The binder covers a face of a Bacillus DUF4367 domain-containing protein where strands present a mix of charged and aromatic side chains, bordered by a glycine-rich loop.

Target: MKFIRTFMLLGALLSLILYTSPSFARTESNKGILLSEVKKKAEFKVLTPQEFLGNWSLVIKPYPSERSSKIDKIRLTYVDKSLKDYMMLGIEQRKADTSLLENRGEVVKIKNSKGLFEAWEGGSPKGGILRWVQSGTYIEMHSSKLTKKEMLGLAQSMQ

Starting binder, a 63-residue minibinder: MDEAFFEEDLNEKPDVEELKKKYGNKVRVTRNKKKKGYILYGYDLDKEQLKKLKEYIKRYKRK

In silico complex, binder last:
């Protein structure tokens, strides 16, 4: 009985192994440049969804390039590996400026911000393109697999 | 390359099913309700894809 309590210190190490496996693998994995490096180099606040609808991998493309000391635009692509890396969600971000959110699409609310949503043409495609400004960052989110409601939920989760 | 995002105003509706077949989910179209036109968006297109797309859409930009 008592040796089981001492063994619990070793069990704590084993539980760390169990703790590290499922939760982190479900949301995203980075390819190429690290998200933390992009956040350091970007000339704007980089925002990411905090909730996901599946086990997606993240592909990050910085602009002008991965080698640049400064990044003025990024593209986050979330792919579903089980669907041959099908793009589930695309998010492009850059520094917001005095350039207008051109009044295209339906006005929607994202937290305390005004967003603009445009549905795809083509009969039955889900989703569309969603544009807004948050924390000085201009954001364009798009998907043909997620519904408008699902896209808005992801947008609400952006931090 | 420089093809992370391509956006172009169109005066006429392109063949969305043809674009879907050619480019999959890399090319999308929305309706510009304000101007009775359309907007074409392109994502992650390489140089050859972008060149072909720009040629394809010329007939939908005529006006």

All structures and binding changes here are computed predictions, not measurements. Each trial mutates the binder and is compared with the incumbent, the best design so far.

## Trial 1

E7H+R28K+D44E leaves a much weaker predicted binder. In the incumbent, E7 forms a salt bridge with target R104, R28 touches target W120 and hydrogen-bonds to S144, and D44 pairs with target K61 and R75. Only E7H removes a charge, making it a suspect, but the variant cannot be placed reliably enough to tell.

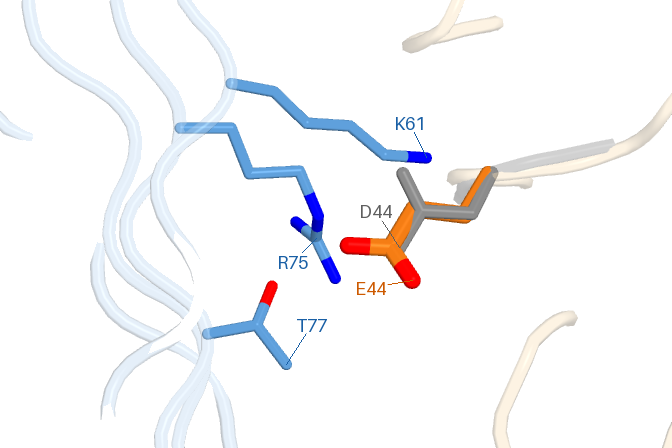
D44E overlaid on the incumbent's pose near K61, R75 and T77, with the old side chain gray, the new orange and target residues blue. Here and below, any dashes link polar atoms that lie close in one sampled model; the text counts only contacts that most of the models share.

## Trial 2

With F5Y+Y43A, the modelled hold is far looser. Strand residue F5 lies against target E92 and E140, and Y43 against target R75 and H142. Alanine removes a whole ring while tyrosine adds a hydroxyl; with no dependable pose, their effects are inseparable.

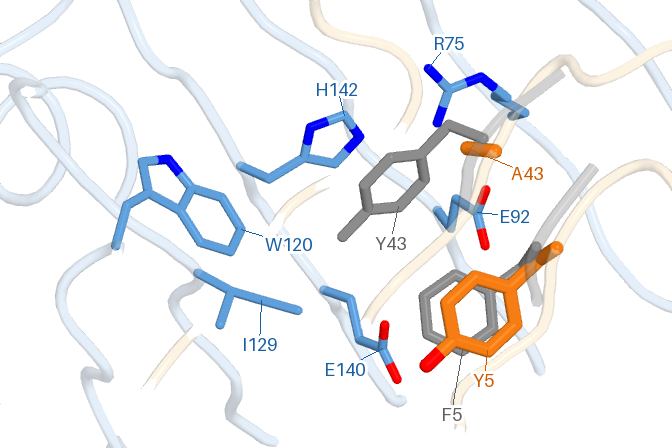
F5Y+Y43A on the incumbent's pose, near target R75, E92, E140 and H142.

## Trial 3

A4Q+V16N appears to impair predicted binding. Loop residue A4 rests on target Y63, and helix residue V16 grazes target E121. Both small nonpolar groups become amides, which cost more to bury, though the uncertain placement leaves that explanation untested.

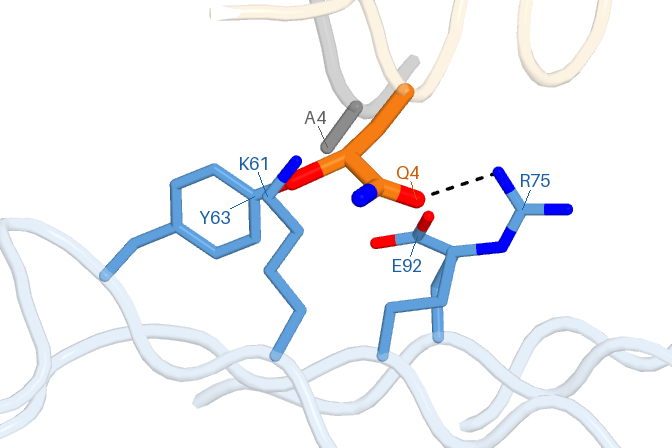
A4Q near target K61 and Y63.

## Trial 4

The computed consequence of F5L+N25Y+K34D is greatly weakened binding. The mutations remove the ring against target E92 and E140, enlarge a loop residue touching target Y86, and reverse a charge near target N103. No trustworthy pose shows which matters.

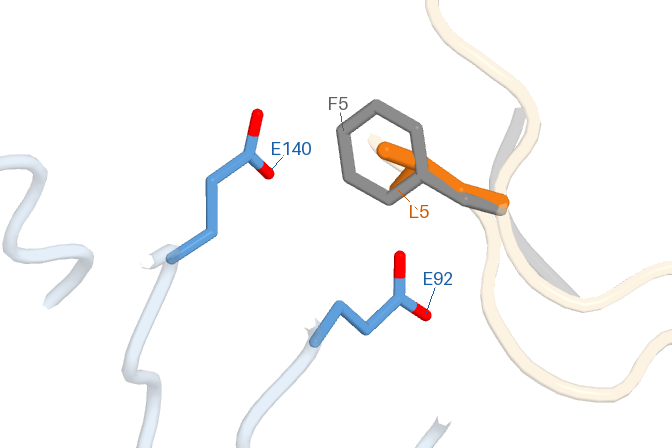
F5L on the incumbent's pose, beside target E92 and E140.

## Trial 5

Consider A4P+Y43V+D44N, which is predicted to hurt binding badly. Proline constrains the loop beside target Y63, valine shortens the reach toward H142, and neutral asparagine cannot form salt bridges with K61 and R75. Each could contribute, but the new contacts are unresolved.

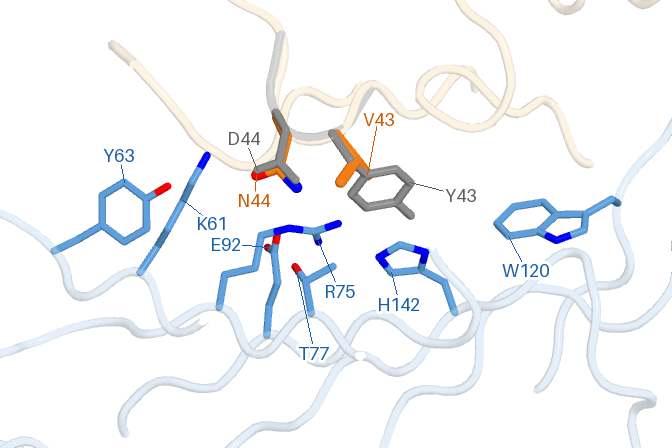
D44N and Y43V on the incumbent's pose, near target K61, R75 and H142.

## Trial 6

T30A+R31E+Y43M yields a far weaker binder in the model, with no secure placement. Strand residue T30 loses the hydroxyl that bonds to target E118, position 31 turns acidic beside target E121, and position 43 loses its ring. Charge repulsion is one plausible cost.

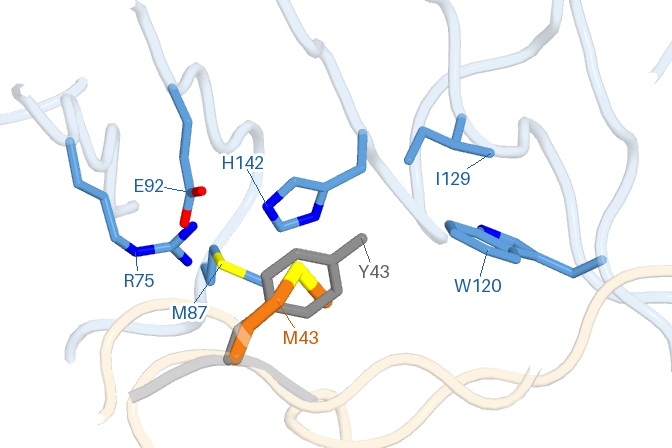
Y43M on the incumbent's pose, near target R75, W120 and H142.

## Trial 7

After V16A+V29F+I39V, the predicted hold is looser. Strand residue V29 makes a backbone hydrogen bond with target E121, which a bulky ring might disturb. The other mutations trim side chains near target E121 and R104. The variant's position remains uncertain.

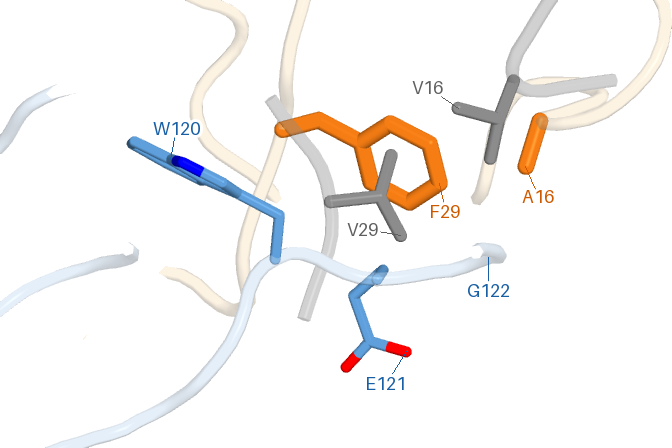
V29F and V16A near target W120, E121 and G122.

## Trial 8

R28K+Y43Q is expected to impair binding. Lysine keeps the charge beside target W120 and S144 but offers fewer hydrogen-bond donors, while glutamine replaces the flat ring against R75 and H142. Without a reliable pose, neither can be singled out.

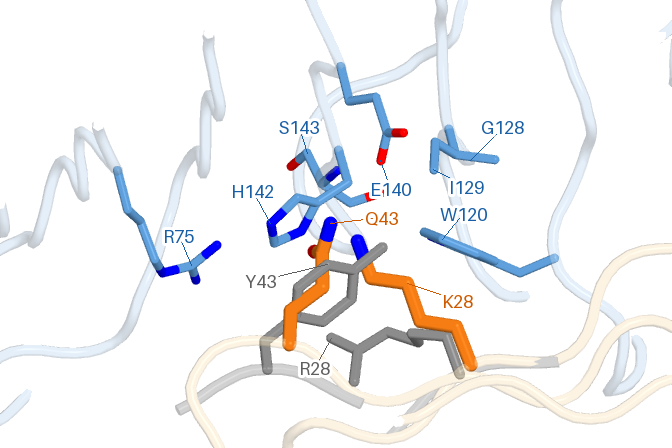
Y43Q and R28K on the incumbent's pose, near target R75, W120 and H142.

## Trial 9

The modelled result of A4G+Y41L+Y43F is weakened binding, with the pose unresolved. Strand residue Y41 hydrogen-bonds to target R104 and E118 while covering W120 and I129. Leucine cannot make those bonds, a likely cost, although the methyl at position 4 and hydroxyl at 43 also disappear.

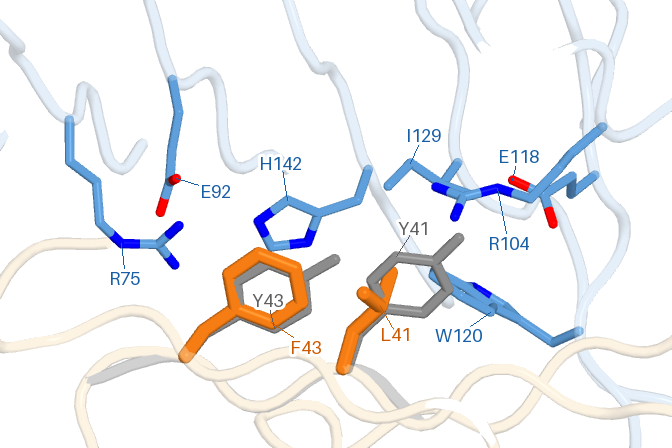
Y43F and Y41L on the incumbent's pose, near target R104, E118, W120 and H142.

## Trial 10

Take Y43F+D44E, which greatly helps predicted binding. F43 keeps contact with target H142 and exchanges R75 for W120, a suitable aromatic partner. The longer E44 retains both salt bridges, to K61 and R75, and adds a hydrogen bond to target T77. Both mutations appeared earlier in losing combinations, so those losses did not condemn them individually. The pair is carried forward.

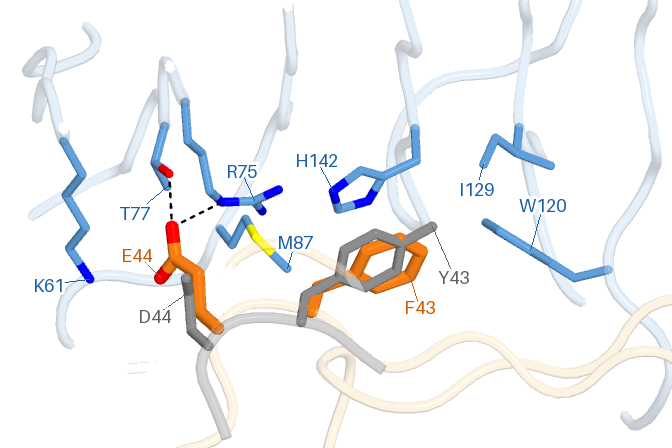
D44E and Y43F near target K61, R75, T77, W120 and H142.

## Trial 11

N25G+F43Y makes the binder much weaker by prediction. N25 touches target Y86 and M87 and hydrogen-bonds to the M87 backbone; glycine only brushes M87. Y43 regains R75 while keeping W120 and H142, and binder F5 loses target I129. The lost loop contacts may matter, but neither mutation is isolated.

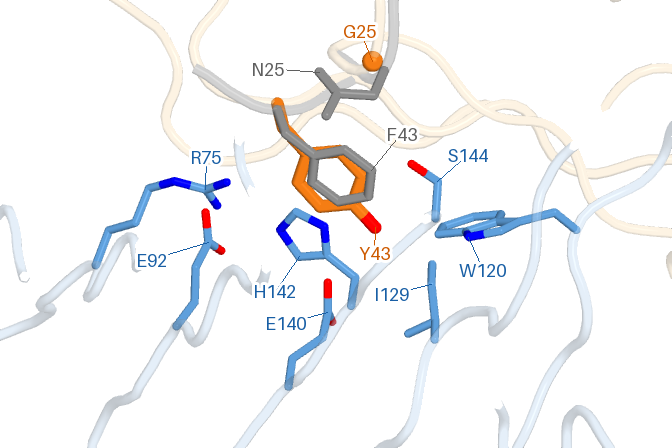
F43Y and N25G near target R75, W120, H142 and S144.

## Trial 12

With F5M+R28G, the computed hold is tighter. M5 stays against target I129 and E140 and gains a backbone hydrogen bond to E92. G28 gives up the bond to S144 and most contact with W120, while binder Y41 newly touches target R131 and F43 reaches I129. Flexible methionine and the space freed by glycine may let the strands settle better. This variant becomes the incumbent.

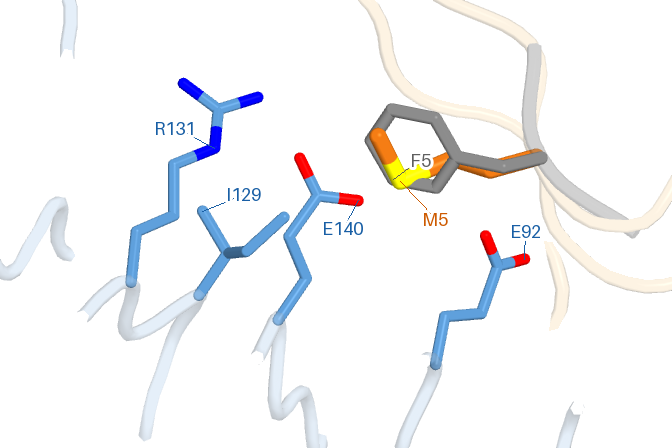
F5M among target E92, I129, R131 and E140.

## Trial 13

K20V+N25G+Y41I appears to impair modelled binding severely. Y41 hydrogen-bonds to target R104, E118 and R131; isoleucine loses these bonds and only skims W120 and I129. G25 drops contacts with target D85 and M87, and helix position 20 has no steady partner before or after. The binder shifts, and its residues 4 and 5 lose contacts with target Y63 and E92.

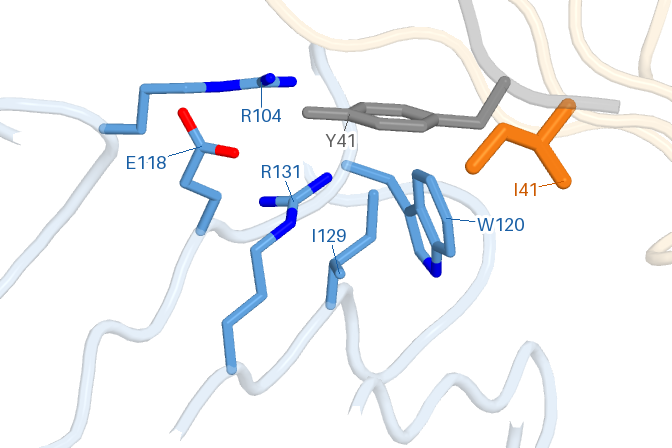
Y41I near target R104, E118, W120, I129 and R131.

## Trial 14

The predicted consequence of K20V+N25G+F43Y is strengthened binding. V20 now meets target P125, a nonpolar match. G25 surrenders the asparagine's hydrogen bonds, but neighbouring G24 forms a backbone hydrogen bond with target M87, perhaps helped by the more flexible loop. Y43 trades I129 for R75 and M87, while M5 loses its E92 bond and E140 contact. All three mutations are kept.

Trial 13 shares K20V+N25G, which points to Y41I as its likely liability. N25G+F43Y lost in trial 11, so that pair's value seems to depend on V20, the intervening F5M+R28G, or both.

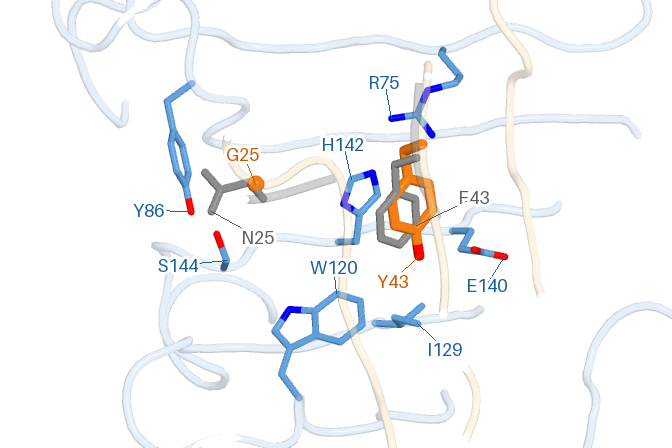
F43Y and N25G near target R75, Y86, W120, H142 and S144.

## Trial 15

Now consider A4E+Y38L, which is expected to hurt binding greatly. A charge replaces the methyl against target Y63, and leucine replaces the strand's ring against target E121. Both could fit poorly, but the model offers no credible pose to check.

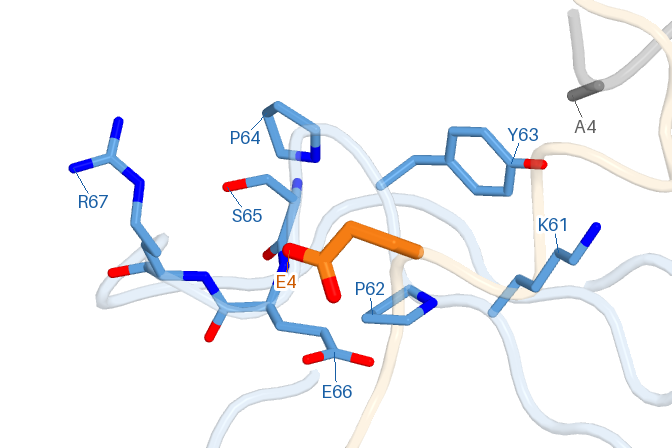
A4E on the incumbent's pose, near target K61, Y63 and E66.

## Trial 16

A4S+V20F leaves a far weaker predicted binder. Serine adds polarity beside target Y63, and phenylalanine may be too large for the spot valine occupies against P125. With the placement in doubt, crowding is only an inference.

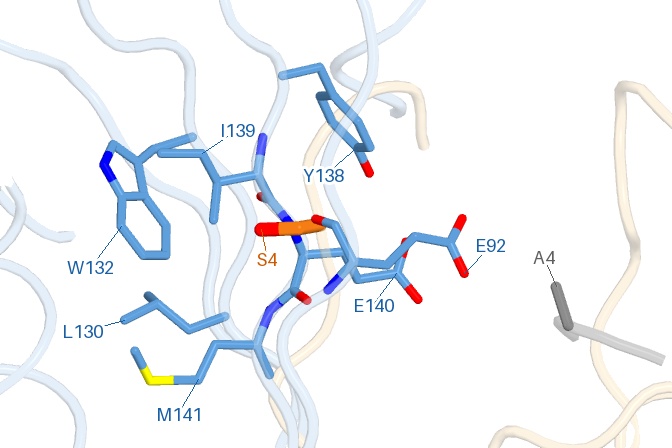
A4S on the incumbent's pose, with target E92, Y138 and E140.

## Trial 17

Under E7S+Y43Q, the modelled hold is much looser and no firm pose emerges. Serine relieves a like-charge approach to target E102 but forfeits the R104 salt bridge. Glutamine removes the ring nestled among target R75, M87, W120 and H142.

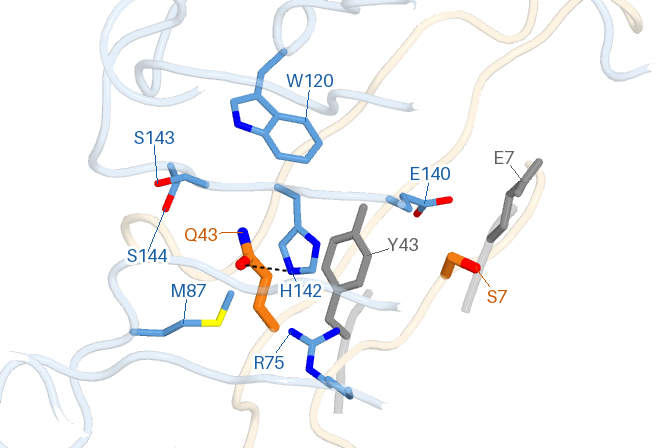
Y43Q and E7S on the incumbent's pose, with target R75, M87, W120 and H142.

## What the target wants

The best design comes from trial 14 and carries F5M+K20V+N25G+R28G+D44E, with position 43 back to tyrosine. Its predicted interface is confident and far better than the starting one.

Final binder: MDEAMFEEDLNEKPDVEELVKKYGGKVGVTRNKKKKGYILYGYELDKEQLKKLKEYIKRYKRK

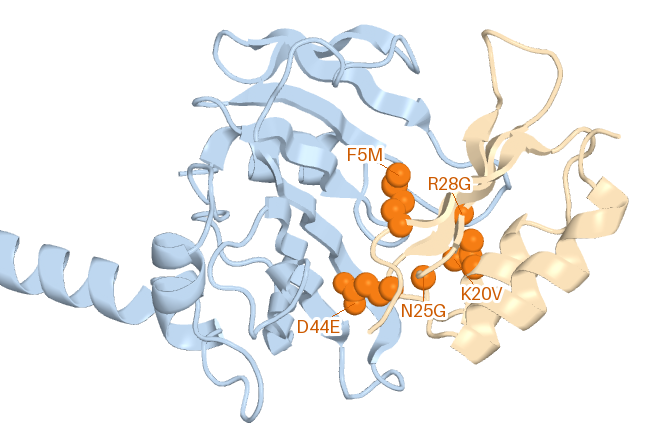
The final complex, with the target pale blue, the binder pale orange and side chains that differ from the start as orange spheres.

The predictions favor aromatic residues at the binder's centre. Position 41 suits tyrosine, whose ring covers target W120 and I129 while its hydroxyl reaches R104, E118 and R131. Position 43 accepts tyrosine or phenylalanine according to context; every variant without a ring there loses.

Around this core, they favor acids facing the target's bases: E44 at K61 and R75, and E7 at R104. Binder T30 bonds to target E118, while K13 and the V29 backbone engage target E121. At the edges, compact nonpolar A4 and V20 suit target Y63 and P125, and the loop containing G24 and G25 meets M87 through its backbone.

The changes to avoid are removing the central rings, neutralizing those acids, placing an acid beside target E121, and adding bulk or polarity at the small edge contacts. Because every trial combines mutations, these preferences remain inferences about residues acting together.